The target is a PadR family transcriptional regulator from Micrococcales.

Target sequence: MVLGFLPLALRGIGSLRVHIDKDLVAASATPLVLGILADGDLHGYAILKRVGELSQGRMQWTDGMLYPLLHRLERNGWVCAEWGVSDAGRKRKHYALTASGREALVQRQAQWDVVADALRQVWNTLQAPGTAGAWA

Starting binder sequence: MSDFEDEDELEFALKQWSEGKKYFERLFERFGPNEDVEELIEYAERAFKRIKRDRDGDNLEESAEILFDDLEEFYDLVEEVYPDEFDELEQ

In silico complex, binder last:
Amino acid sequence: MVLGFLPLALRGIGSLRVHIDKDLVAASATPLVLGILADGDLHGYAILKRVGELSQGRMQWTDGMLYPLLHRLERNGWVCAEWGVSDAGRKRKHYALTASGREALVQRQAQWDVVADALRQVWNTLQAPGTAGAWA
Amino acid sequence: MSDFEDEDELEFALKQWSEGKKYFERLFERFGPNEDVEELIEYAERAFKRIKRDRDGDNLEESAEILFDDLEEFYDLVEEVYPDEFDELEQ
């Protein structure tokens, strides 16, 4: 993970919580939701809780982020939803990954692997002994 | 298991309502008042008050789920009423 790249000078702040910038949250939102639903059908509240669990609270999504995304994924044909009735008699929408959504997830995983590998290569060179001398 | 689990659920629900309320406010700023949206905000406000009253109650998780069911219905209504604008508010 990214923690392995922290310089020695930053170890003293290792207890600092890392907040994820809005741009990174937005960029990862689709593959994250598709990946969550690949593991099983869920209603919206459960998806929100799962995002929080996976990030240990560092990615705190809101309903205003999630529900428009889910509606967009439905329009794309990547997610399907059905209104049902909960045991308490309330309307509840359940979301499921479609075959097209599973294909989209595979494509997004491949793209993120490329990005992640490129970033790791660059960050590994920042630990090279000669790098600091080149900045004069 | 403990009141800490119930309080964590309450904090999560209160945060989601707070963020949804900001979304409602942006909707009103952009498009002006709408009777259907105002009615749904009243539903959400009642759910929020229920959660605050049930802070120490045994049914906190159920109250939070009801709030999220109401919010989900709200976002479906907004998409139905303002389909193009809904995408613009997606942030």

Nothing here was measured in the lab: the structures are predicted, and each effect is judged from the computed interface.

The first mutant carries E79L, in the binder's third helix, where the glutamate hydrogen-bonds to target H71 and forms a salt bridge with target R75. It ranks about level with the starting design and is not kept. The pose shifts, and the leucine rests against target P68 and H71, so nonpolar contact may be making up for the lost polar bonds.

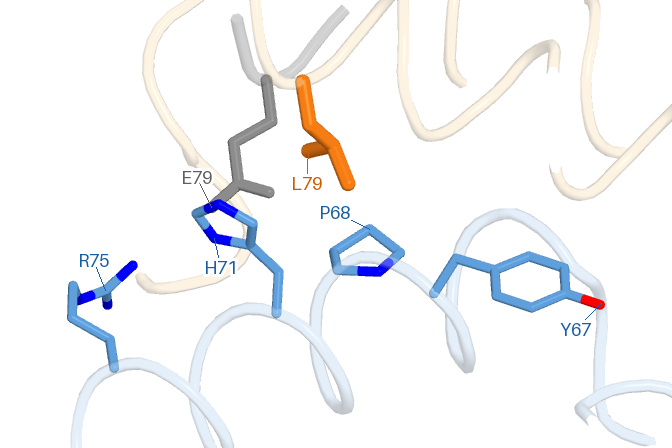
E79L with target Y67, P68, H71 and R75, showing the old side chain in gray, the new one in orange and target residues in blue. Throughout, dashed lines are the polar contacts of just the one model drawn; the text goes by what most predictions agree on, which may be fewer bonds.

K15E and Q91H come next. Binder K15, in the first helix, only grazes target Q60, and Q91, at the end of the binder's tail, has no stable partner. The calculation is indifferent, and the starting design stays. Neither new residue holds a contact, which suggests that these positions contribute little in this pose.

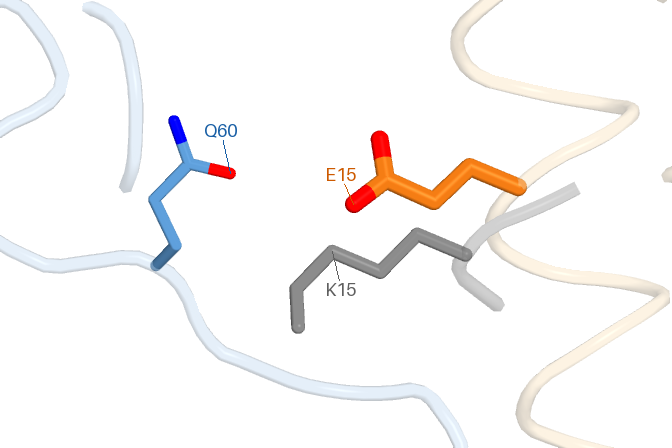
K15E beside target Q60.

D69E, E72S and D76Y alter a run of acids on the third helix. Binder D69 pairs with target R90 and R92, E72 lies against target Y67, K93 and Y95, and D76 touches target H71, W83 and K93. The result is a predicted loss, and the changes are dropped. No reliable pose emerges. Removing two acids opposite basic target strands is a plausible cause, though no single change can be blamed.

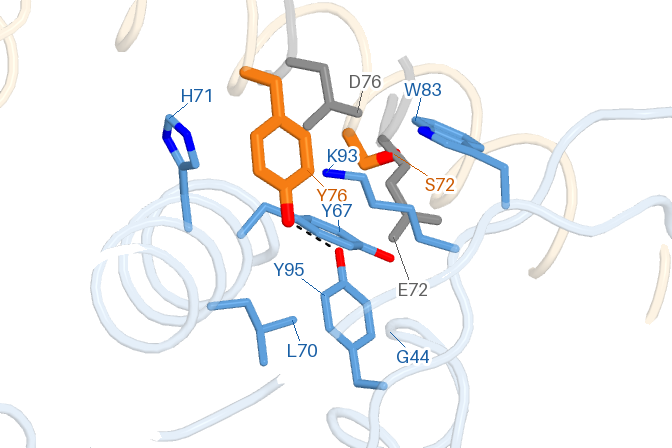
D76Y and E72S among target Y67, H71, W83, K93 and Y95.

F86E replaces a phenylalanine in the binder's tail that sits against target P68 and H71. The modelled interaction gets stronger, making this the best design so far. The glutamate itself finds no lasting partner, but the pose shifts: binder D87 leaves target R75 for R72 and P68, and binder L89 reaches target M65. The benefit seems to come from letting the tail settle differently.

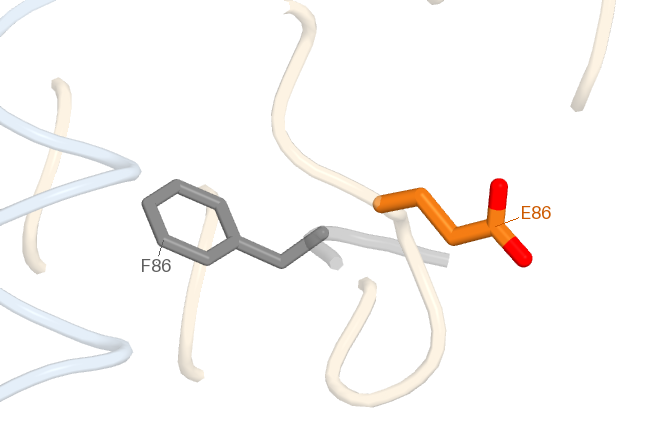
F86E, with the old binder laid onto the new pose and no target residue near enough to draw.

The next mutant combines Q16G, E19F and Y75K. Binder Q16 hydrogen-bonds to the backbone of target W61 and D63, E19 touches target T62, and Y75 covers target D63, G64 and Y67. It ranks far worse than the best design so far and is discarded. The model cannot place it with confidence. Losing both the backbone bonds and the aromatic cover probably strips this patch of its anchors, and glycine may also loosen the first helix.

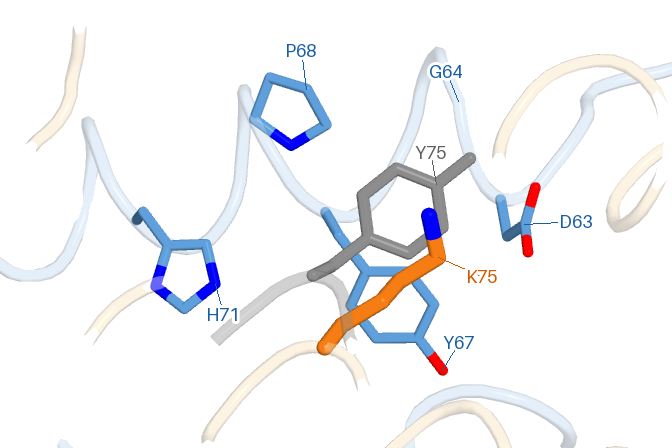
Y75K near target D63, G64, Y67, P68 and H71.

Y43K changes a residue of the binder's second helix that has no regular contact with the target. The ranking hardly moves, so the change is set aside. The lysine is also out of reach, which likely explains the tolerance. Elsewhere, binder K15 picks up target T62 and binder D87 lets go of target P68.

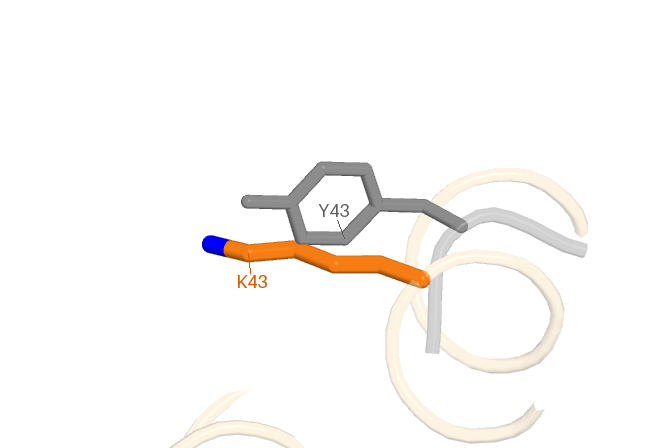
Y43K, with no target residue close enough to show.

E9Y, E72K and Y75R are tried together. Binder E9, in the first helix, hydrogen-bonds to target Y45, while E72 and Y75 both lie against target Y67. The calculation strongly disfavors this mutant, and it is not kept. Its pose is too uncertain to read contacts from. Two new positive charges facing a surface rich in lysine and arginine could be repelled, on top of losing the original contacts.

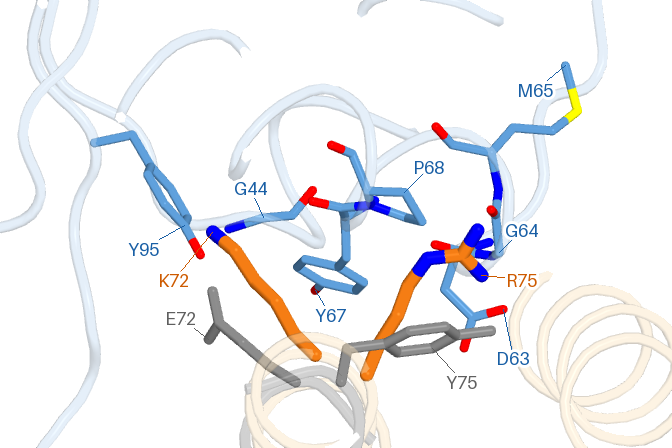
Y75R and E72K, laid onto the earlier design's pose, near target D63, G64, Y67, P68 and Y95.

In the mutant with F68E, E79R and D87N, the outgoing phenylalanine of the third helix lies on target Y45, and the two outgoing acids pair with target R75 and R72, respectively. It ranks worse, leaving the best design so far in place. There is no dependable pose. Lost aromatic contact and a poorer charge match are both plausible causes, but they cannot be separated here.

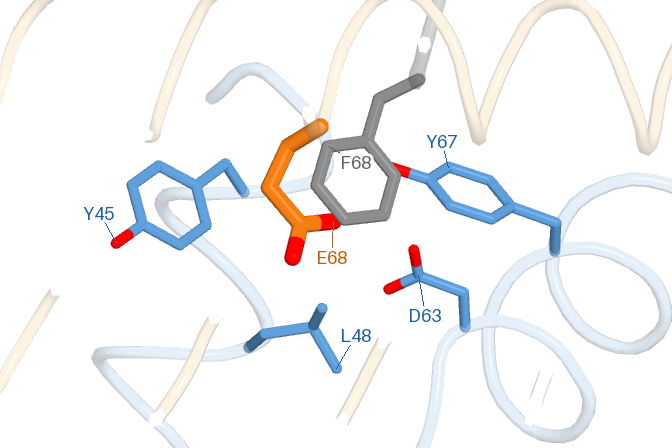
F68E near target Y45, L48, D63 and Y67.

D87E and E90I change two tail acids that both form salt bridges with target R72. There is no clear predicted gain or loss, and neither is adopted. Both new residues lack steady contacts, and binder L89 slips off target M65 and L69, while binder K15 and L71 reach target T62 and D63. Either the new contacts compensate or those salt bridges add little.

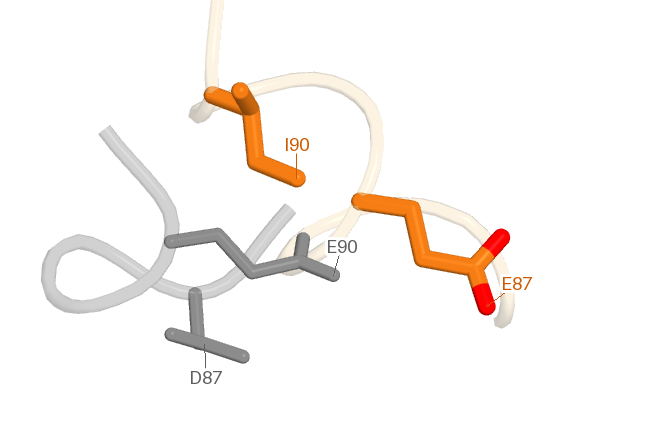
D87E and E90I, with the old binder laid onto the new pose and no target residue within drawing range.

E62D and Y75F both fall in the third helix. Binder E62 just brushes target A88, and Y75 lies over target D63, G64 and Y67, with a hydrogen bond to the G64 backbone. The pair is favored by the calculation and becomes the best design so far. Binder D62 makes no stable contact, while F75 keeps the ring's contacts and adds target P68. Binder G20 also gains a backbone hydrogen bond to target D63. The hydroxyl appears dispensable, and a plain ring may fit here more closely, though neither change is tested alone.

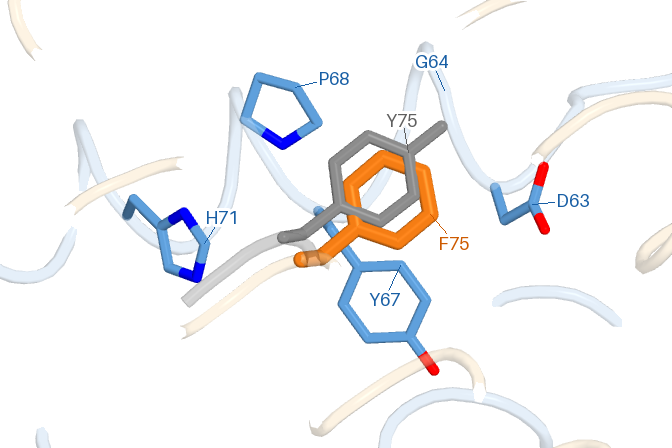
Y75F against target D63, G64, Y67, P68 and H71.

E61D, E79F and L89F follow. Binder E61, in the third helix, has no steady partner at this stage, E79 touches target H71 and R75, and L89 sits among target A26, A29, W61, M65 and L69. This mutant ranks better, and all three changes are carried forward. Binder D61 stays free, F79 spreads over target Y67, P68 and H71, and F89 extends to target V25. Binder D84 gains a hydrogen bond to target H71 as D76 loses one. Larger rings probably cover these mostly nonpolar surfaces more fully, but the credit cannot be divided.

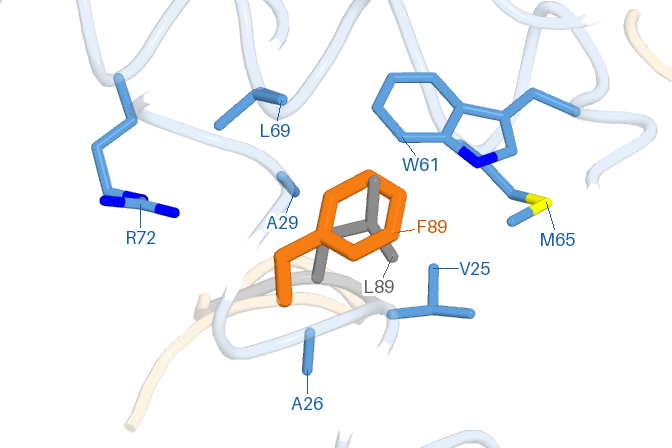
L89F among target V25, A26, A29, W61, M65, L69 and R72.

I66E swaps a third-helix isoleucine that leans on target R90. The modelled interaction is essentially unchanged, and the isoleucine stays. The glutamate touches the same arginine without forming a salt bridge, which may be why the added charge brings no clear benefit.

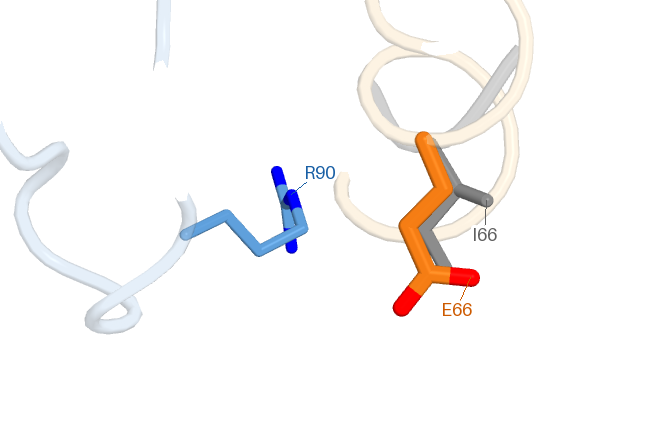
I66E next to target R90.

Another mutant brings together Q16L, E19G and D84Y. Binder Q16 hydrogen-bonds to the backbone of target D63, E19 rests on target T62, and D84, in the tail, bonds with target H71 and R75. A large predicted loss follows, and the set is rejected. Binder L16 touches target Y45, L48 and T62 but cannot make the hydrogen bond, G19 makes only faint contact, and Y84 lies on target H71 and R75 without the polar bonds. Nonpolar contact seems a poor substitute for what is removed, although the individual effects are unknown.

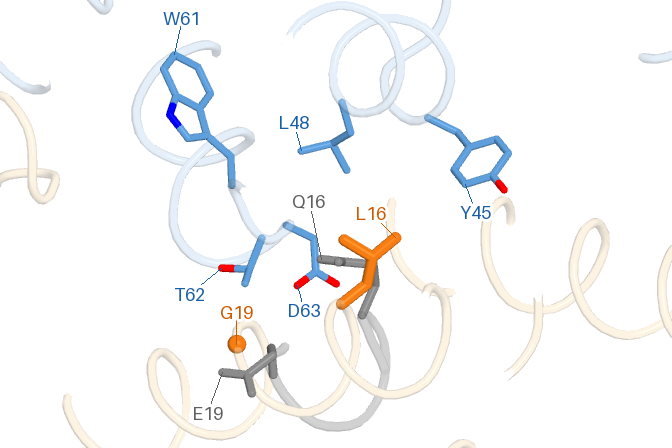
Q16L and E19G near target Y45, L48, W61, T62 and D63.

E9Y and F12L change neighbors on the first helix. Binder E9 hydrogen-bonds to target Y45 and pairs with target K49, and F12 lies against target Y45 and L48. The modelled interaction gets much weaker, so neither change is kept. Binder Y9 only skims target Y45, L12 holds no contact, and binder Q16 and G20 lose their hydrogen bonds to target D63. The helix appears to lose its hold along much of its length.

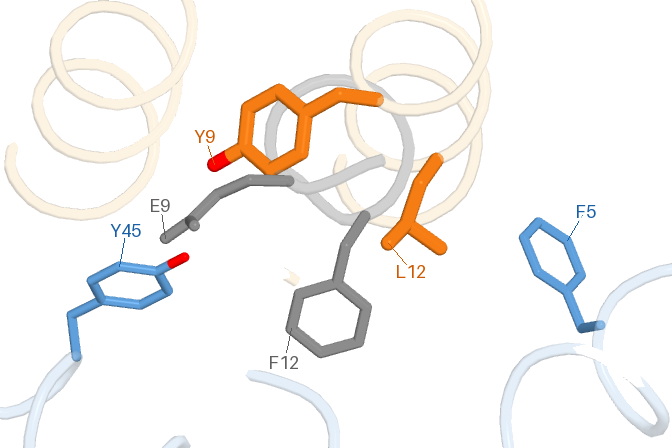
F12L and E9Y near target F5 and Y45, with the old binder laid onto the new pose.

E9Y is then made alone, again replacing the glutamate that bonds with target Y45 and K49. It is disfavored, though less severely than with F12L, and is dropped. The tyrosine rests on target Y45 but makes neither polar bond, and binder D84 loses its bonds to target H71 and R75. The comparison suggests that the acid matters in its own right and that shrinking binder F12 adds a further cost.

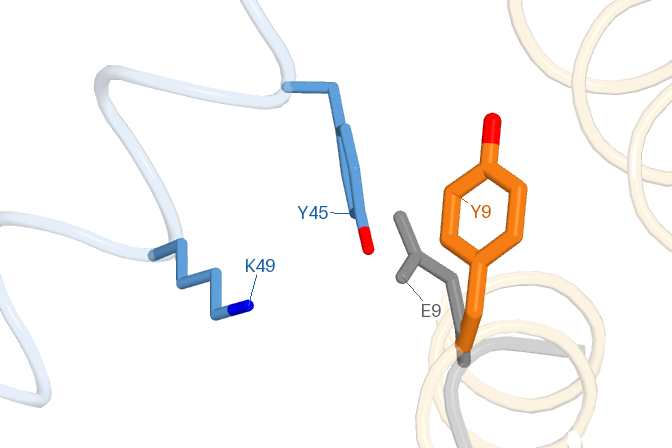
E9Y with target Y45 and K49.

Y43K and I66E return alongside A64T, in the third helix. Of the old residues, only binder I66 has a steady contact, with target R90. The combination gives a predicted gain and is kept. Binder E66 still touches target R90, while K43 and T64 have no regular partners. Binder E72 gains a hydrogen bond to the backbone of target K93, and binder D87 settles against target R72. These contacts do not clearly explain the result. Y43K and I66E were each neutral alone, so A64T or the combination may act indirectly.

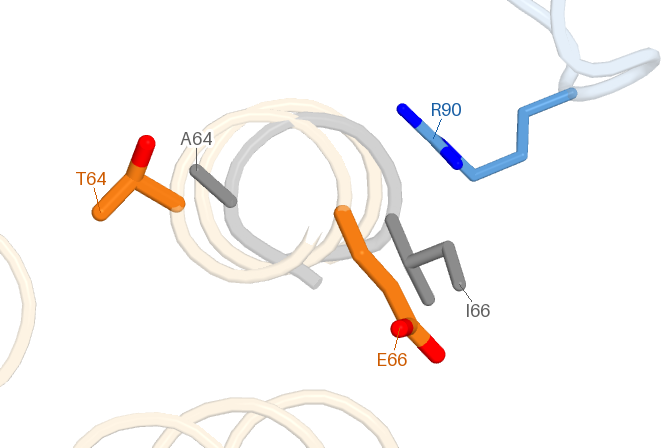
I66E and A64T, with target R90.

This mutant is the best design overall and ranks far better than the start, with a confidently predicted interface. It carries Y43K, E61D, E62D, A64T, I66E, Y75F, E79F, F86E and L89F.

Final binder sequence: MSDFEDEDELEFALKQWSEGKKYFERLFERFGPNEDVEELIEKAERAFKRIKRDRDGDNLDDSTEELFDDLEEFFDLVFEVYPDEEDEFEQ

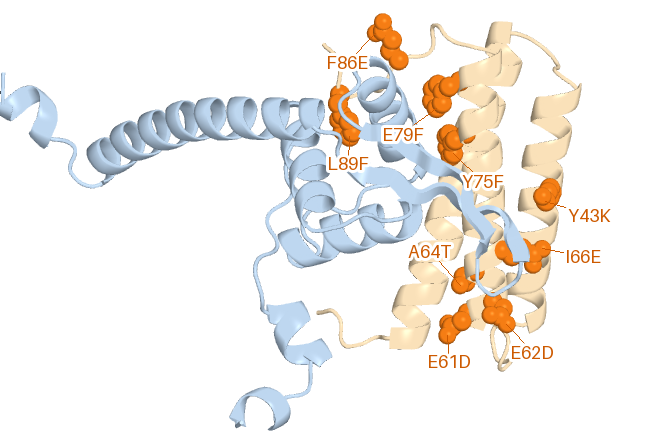
The whole final complex, with the target in pale blue, the binder in pale orange and side chains that differ from the start as orange spheres.

Against this target, the predictions favor aromatic rings on its nonpolar patches and acids beside its basic residues. On the binder's first helix, they favor an acid at position 9 for target Y45 and K49, a large ring at 12 for target Y45 and L48, and a hydrogen-bonding side chain at 16 for the target D63 backbone. On the third helix, phenylalanines at 68, 75 and 79 cover target Y45 and the stretch from D63 to H71, while acids at 69, 72 and 76 face target R90, R92 and K93. In the tail, the calculation prefers glutamate to phenylalanine at 86, and the best design places phenylalanine at 89 in the hydrophobic site around target W61, M65 and L69.

The calculation disfavors tyrosine at binder position 9 and a smaller side chain at 12. It also disfavors mutants that replace Q16, strip acids from the third helix or put positive charge at 72, 75 or 79. Apart from E9Y and F86E, these preferences rest on grouped changes, so they are firmer as a pattern than for any one position.